# Antibody swaps against the TrpR-like protein YerC/YecD

Target, YerC/YecD from Bacillota: MQIDKLRGKSLDQLFDAILTLKDREECYRFFDDLCTMGEVQSLSQRLEVARMLMAGQTYHQIEEDTGASTATISRVKRCINFGADGYKMTIDRLEENK

Starting Fv, numbered sequentially along each chain: VH: QVQLQESGPGLVKPSETLSLTCTVSGFSIKDYGVHWVRQAPGKGLEWLGVISGSGNADYNTPFTSRLTISVDTSKNQFSLKLSSVTAADTAVYYCARVISLGIKHWGQGTLVTVSS VL: EIVLTQSPDFQSVTPKEKVTITCRASQSIGLGLHWYQQKPDQSPKLLIKHANKLQSGIPSRFSGSGSGTDFTLTINSLEAEDAATYYCQQSFDQPLTFGQGTKLEIK

Here is the predicted structure of the unmutated complex.
Amino acid sequence: MQIDKLRGKSLDQLFDAILTLKDREECYRFFDDLCTMGEVQSLSQRLEVARMLMAGQTYHQIEEDTGASTATISRVKRCINFGADGYKMTIDRLEENK
Amino acid sequence: QVQLQESGPGLVKPSETLSLTCTVSGFSIKDYGVHWVRQAPGKGLEWLGVISGSGNADYNTPFTSRLTISVDTSKNQFSLKLSSVTAADTAVYYCARVISLGIKHWGQGTLVTVSS
Amino acid sequence: EIVLTQSPDFQSVTPKEKVTITCRASQSIGLGLHWYQQKPDQSPKLLIKHANKLQSGIPSRFSGSGSGTDFTLTINSLEAEDAATYYCQQSFDQPLTFGQGTKLEIK
Repeated sequence: MQIDKLRGKSLDQLFDAILTLKDREECYRFFDDLCTMGEVQSLSQRLEVARMLMAGQTYHQIEEDTGASTATISRVKRCINFGADGYKMTIDRLEENK
Repeated sequence: QVQLQESGPGLVKPSETLSLTCTVSGFSIKDYGVHWVRQAPGKGLEWLGVISGSGNADYNTPFTSRLTISVDTSKNQFSLKLSSVTAADTAVYYCARVISLGIKHWGQGTLVTVSS
Repeated sequence: EIVLTQSPDFQSVTPKEKVTITCRASQSIGLGLHWYQQKPDQSPKLLIKHANKLQSGIPSRFSGSGSGTDFTLTINSLEAEDAATYYCQQSFDQPLTFGQGTKLEIK
């Protein structure tokens, strides 16, 4: 994983903090404090691109619904196919019972 | 719960238009593309194309001049029309839904025979 | 377009044996490879997503491996009910393409 280059106590602490969040409202509060509005929007956009790719949507529909660039869509597609399983793992969990 | 079902005439004459309907239920067509796949008797699977619930469609290259996929959102129905058919278009036709990039939900399939 | 080549085309197999089916992609597709089982007069059934993710309700004797260009479906102890045709399929890029299929029969 590319993120292995950044492993350390600071990054571990960030993930431990995220793992303490108990519901969606706590996520809103933490990310509001932690991130800029642009950062939250970018994270949300990449996740929606991943979800739509995994749902078998057309590329045009993904661009239209998310506003993502072709470069962003290609990067997310590469992560799904070549990455650390993060999108697949989390999106599969979100899709359970649908 | 999730269901896709193909319907249409089982026999089509050469040079005419093959027309099929896929009726879906158990999921929102705005959230998932609907794919069409066919299989000639005794042969492998061939992807024909995909359509979004808003009517955006992508087609496999050999079919771009003959194939139209469309949607009627009020009826949860997708349609496939293939023009100028020949015996080579005889196949079982499936509509299907992709989940996490895998084709998870398949219709039962409908056989279309092209014969005079 | 991405061509998937399966091997073998056909295999007659004794129950309880280990079966290996391979799929080779004409270019690297990462983990974008899925496996299906199709019995006569039935729709295909998804067995494995993303090269190695076994689907719910599929017996644990089925497994998948590989990445890039070379992929393997393994049935560790063949059961009579596993007689079917098996297809690989790539979702890396449009058009979606399938391998030509591998037919397994029971001796």

Every structure and effect on binding here comes from computation, not experiment.

## Trial 1

Q: VH G33 and VL L31 form backbone hydrogen bonds with target A55 and N81, respectively. What does VH G33->T / VL L31->M do?

A: Predicted affinity decreases. No reliable pose emerges, so neither swap can be singled out.

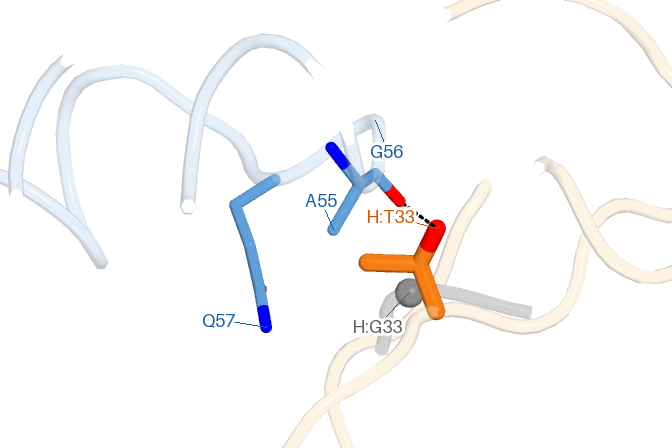
VH G33->T near target A55, G56 and Q57, with the old residue gray, the new orange and the target blue. The close-ups each come from a single predicted structure, whose polar contacts are dashed; the text counts only contacts that most of the models share.

## Trial 2

Q: VH Y32 rests against target A55 and hydrogen-bonds to target E95, beside the backbone bond of VH G33. How does VH Y32->L / VH G33->Y fare?

A: The pair is predicted to be deleterious. Its contacts are uncertain, though a ring replacing glycine may crowd the closely paired backbones.

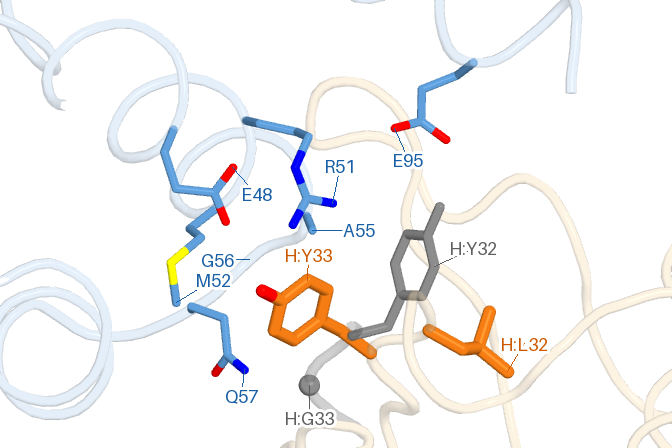
VH Y32->L / VH G33->Y near target R51, A55, Q57 and E95.

## Trial 3

Q: The VH D31 backbone hydrogen-bonds to target Q57, and VH N56 to target T58 and H60. What follows from VH D31->E / VH N56->D?

A: The variant is predicted to bind more weakly and cannot be placed confidently. Aspartate lacks asparagine's hydrogen-bond donor, which may contribute.

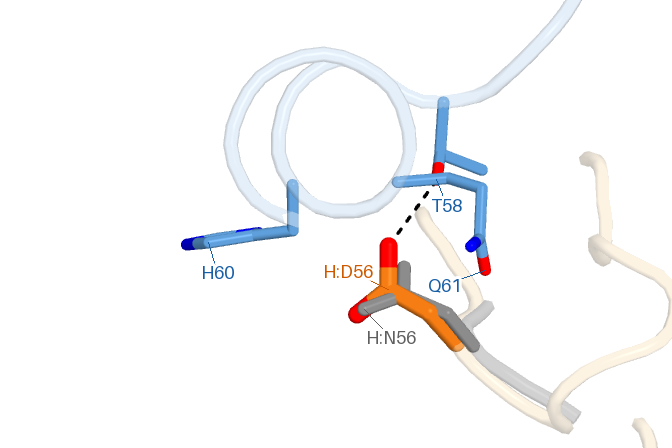
VH N56->D near target T58, H60 and Q61.

## Trial 4

Q: VH Y32 contacts target A55 and E95, while VH S52 hydrogen-bonds to target Q61. What about VH Y32->A / VH S52->L?

A: This is predicted to be neutral, so the starting design remains the current lead. VH A32 makes no lasting contact, while VH L52 lies against target Q57 and Q61. Nearby hydrogen bonds disappear, but VH D31 gains a salt bridge to target K98, so losses and gains may cancel.

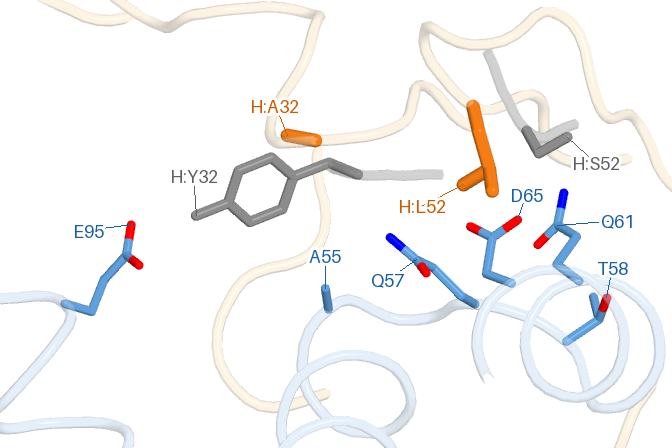
VH Y32->A / VH S52->L near target A55, Q57, Q61 and E95.

## Trial 5

Q: VH S100 hydrogen-bonds to target D92 and, backbone to backbone, to target M54. VL S28 grazes target F82. How does VH S100->A / VL S28->M compare?

A: It is expected to reduce affinity. The pose is unresolved, but losing the hydroxyl facing target D92 is a plausible cost.

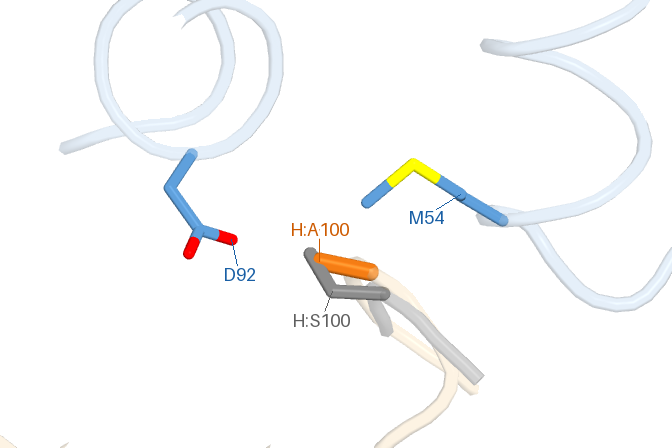
VH S100->A near target M54 and D92.

## Trial 6

Q: VH G33 bonds to the backbone of target A55, and VL G30 brushes target N81 and F82. What does VH G33->H / VL G30->V do?

A: Predicted affinity decreases, with no dependable pose. Threonine, tyrosine and histidine all accompany losses at VH 33, suggesting limited room, although none is tested alone.

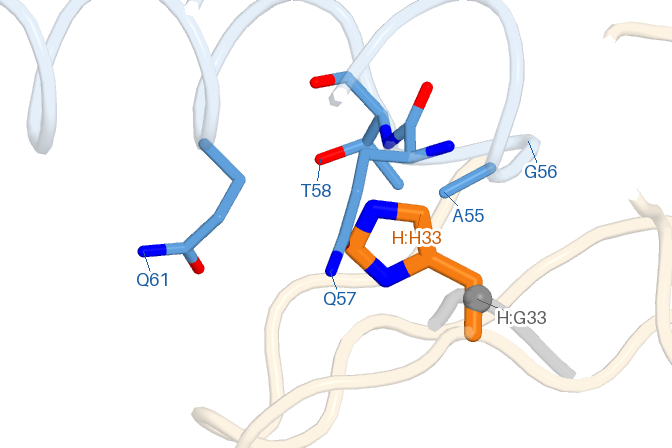
VH G33->H, laid onto the earlier design's pose, near target A55, G56 and Q57.

## Trial 7

Q: VH Y32 meets target A55 and E95, while VL Q94 skims target Y59. What comes of VH Y32->R / VL Q94->D?

A: The swaps are predicted to be deleterious. Arginine could in principle pair with target E95, but there are no trustworthy contacts to explain the result.

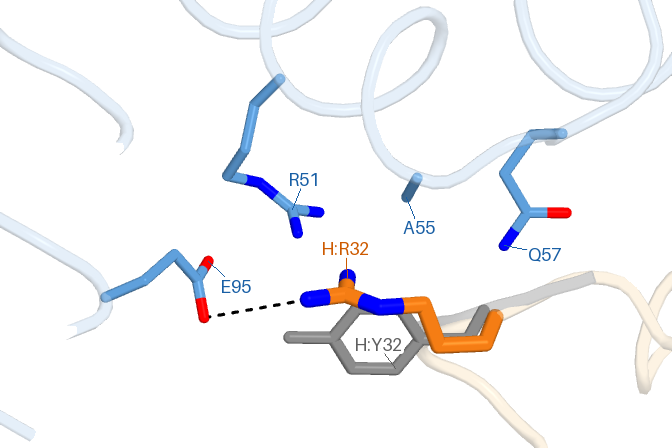
VH Y32->R near target R51, A55 and E95.

## Trial 8

Q: VH S100 bonds to target M54 and D92, and VL D93 forms a salt bridge with target K77. How does VH S100->N / VL D93->S fare?

A: This design is predicted to bind more weakly. Its placement is uncertain, but serine cannot preserve the charge pair, which may account for some of the loss.

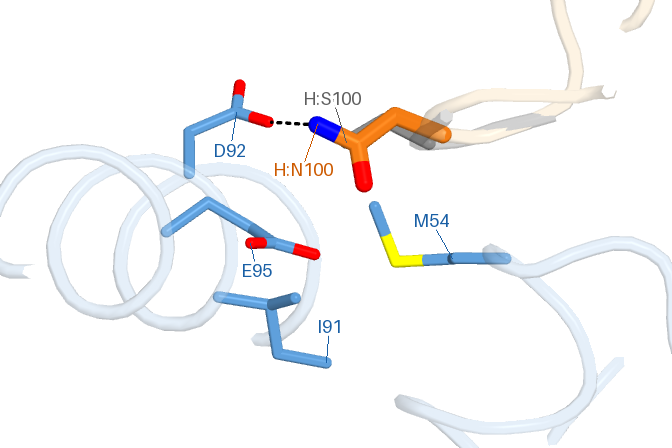
VH S100->N near target M54, D92 and E95.

## Trial 9

Q: What does VH S100->G alone do, given the serine's bonds to target M54 and D92?

A: It is expected to reduce affinity. No convincing pose results; the missing hydroxyl or a more flexible loop could be responsible.

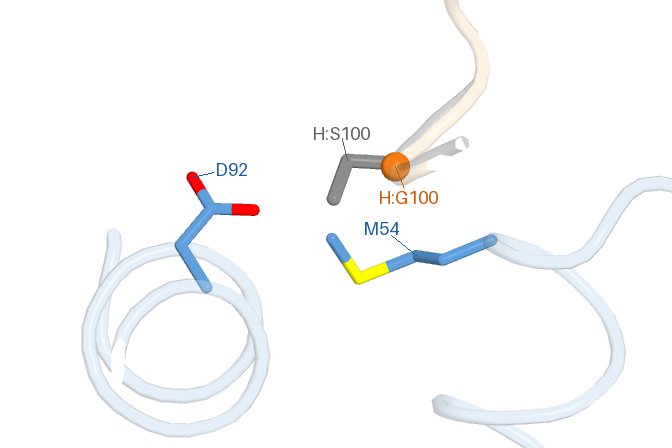
VH S100->G near target M54 and D92.

## Trial 10

Q: VH S54, in CDR-H2, hydrogen-bonds to target Q61. What follows from VH S54->K?

A: Predicted affinity increases, and this becomes the current lead. The lysine lies along target Q61 and forms a salt bridge with target D65, while VH N56 gains hydrogen bonds to target Q61 and E64. A long, positive side chain probably suits this acidic stretch of helix.

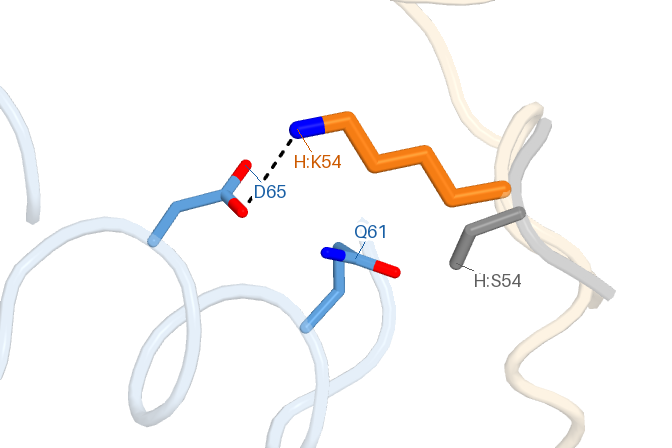
VH S54->K near target Q61 and D65.

## Trial 11

Q: VH D58 sits against target T58, and VL S28 lightly contacts target F82. What about VH D58->T / VL S28->G?

A: The pair is predicted to be deleterious, so the current lead stands. Without a reliable structure, the cause remains open.

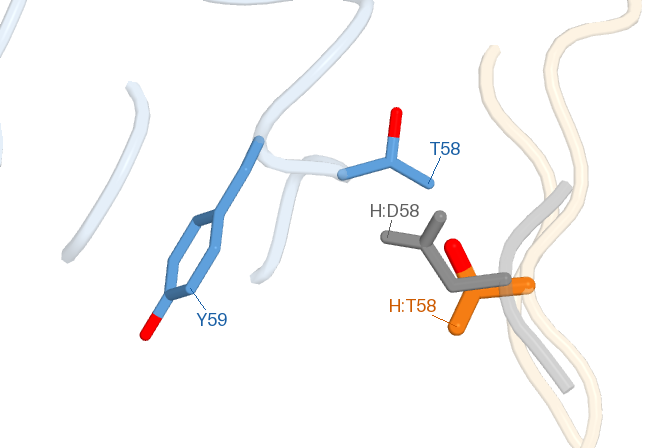
VH D58->T near target T58 and Y59.

## Trial 12

Q: The VH D31 backbone bonds to target Q57, while VH V98, in CDR-H3, nestles against target A55 and G56. How does VH D31->G / VH V98->I compare?

A: It is predicted to bind more tightly, and both swaps carry forward. Both positions keep their contacts, though VH G33 loses its bond to target A55. Isoleucine might fill the space better, but the contacts do not explain the gain.

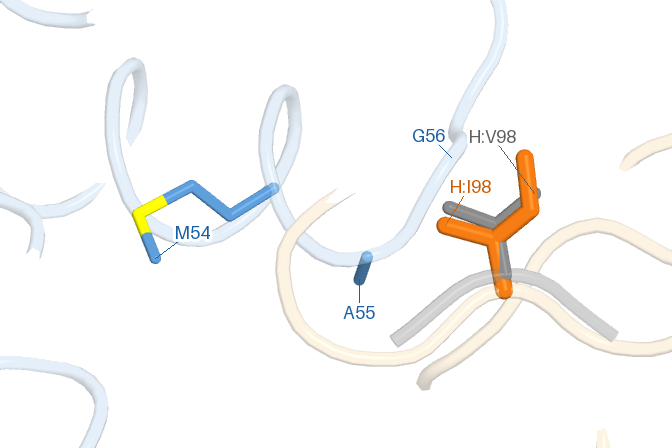
VH V98->I near target M54, A55 and G56.

## Trial 13

Q: VH I99 grazes target M54, and VL L31 shares a backbone bond with target N81. What does VH I99->A / VL L31->K do?

A: The pair is expected to enhance affinity and joins the current lead. VH A99 remains peripheral. VL K31 keeps the backbone bond and replaces VL K53 as the salt-bridge partner of target D85. VL K49 pairs with target D92, and VH G33 regains its bond. Better charge matching may help, though neither swap is isolated.

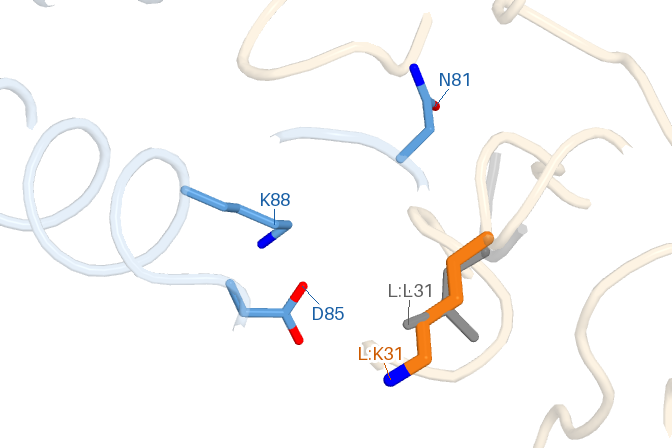
VL L31->K near target N81, D85 and K88.

## Trial 14

Q: VH L101 meets target M54 through packing and a backbone bond, while VL D93 pairs with target K77. What comes of VH L101->F / VL D93->Y?

A: Predicted affinity decreases sharply, and no credible pose remains. Phenylalanine may fit leucine's space poorly, while tyrosine removes a complementary charge.

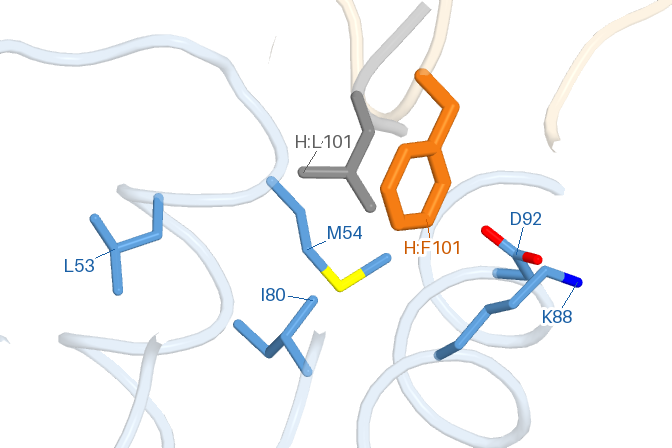
VH L101->F near target L53, M54, I80 and K88.

## Trial 15

Q: How does VL D93->Y fare alone, replacing the salt-bridge partner of target K77?

A: It is predicted to bind more weakly than the current lead. Tyrosine only brushes target K77, and a new backbone bond from VL F92 to that lysine apparently cannot replace the salt bridge. The larger loss in trial 14 suggests that VH L101->F adds its own penalty there.

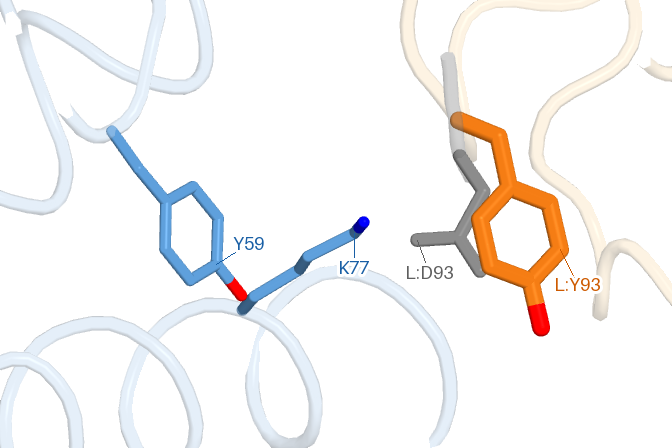
VL D93->Y near target Y59 and K77.

## Trial 16

Q: VH S100 bonds to target M54 and D92, while VL K53 scarcely reaches target K88. What follows from VH S100->T / VL K53->E?

A: The pair is predicted to be beneficial and is kept. Threonine loses the backbone bond but still hydrogen-bonds to target D92 and packs against target M54 and E95. VL E53 forms a salt bridge with target K88, despite lying near the like-charged target D92. Contacts in CDR-H1 also shift. Added packing and the charge reversal may both contribute.

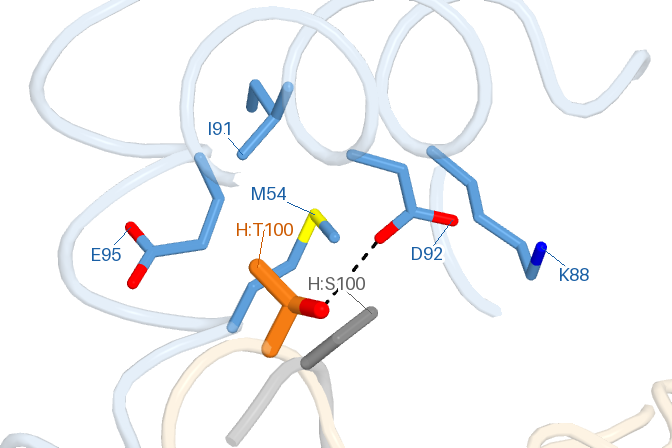
VH S100->T near target M54, D92 and E95.

## What the target wants

The best design overall comes from trial 16 and carries VH D31->G / VH S54->K / VH V98->I / VH I99->A / VH S100->T / VL L31->K / VL K53->E. It is predicted to bind far more tightly than the start, with moderate confidence in its modelled interface.

Its sequence: VH: QVQLQESGPGLVKPSETLSLTCTVSGFSIKGYGVHWVRQAPGKGLEWLGVISGKGNADYNTPFTSRLTISVDTSKNQFSLKLSSVTAADTAVYYCARIATLGIKHWGQGTLVTVSS VL: EIVLTQSPDFQSVTPKEKVTITCRASQSIGKGLHWYQQKPDQSPKLLIKHANELQSGIPSRFSGSGSGTDFTLTINSLEAEDAATYYCQQSFDQPLTFGQGTKLEIK

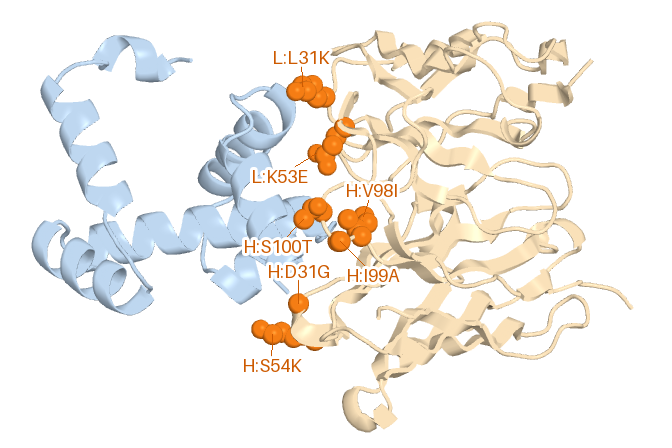
The final complex, with the target pale blue, the binder pale orange and changed side chains as orange spheres.

The predictions favor complementary charges: lysines at VH 54 and VL 31 for target D65 and D85, and acids at VL 93 and VL 53 for target K77 and K88. Of these, only VH 54 and VL 93 are supported by single swaps.

Around target M54 and A55, they favor aliphatic side chains at VH 98 and VH 101, with a small hydroxyl-bearing residue at VH 100 reaching target D92. Polar VH N56 and aromatic VL F92 also carry the modelled interface, against target Q61 and F82, respectively.

They disfavor removing the VH 100 hydroxyl or the VL 93 charge. On evidence from paired swaps, they also argue against enlarging VH G33 or placing phenylalanine at VH 101.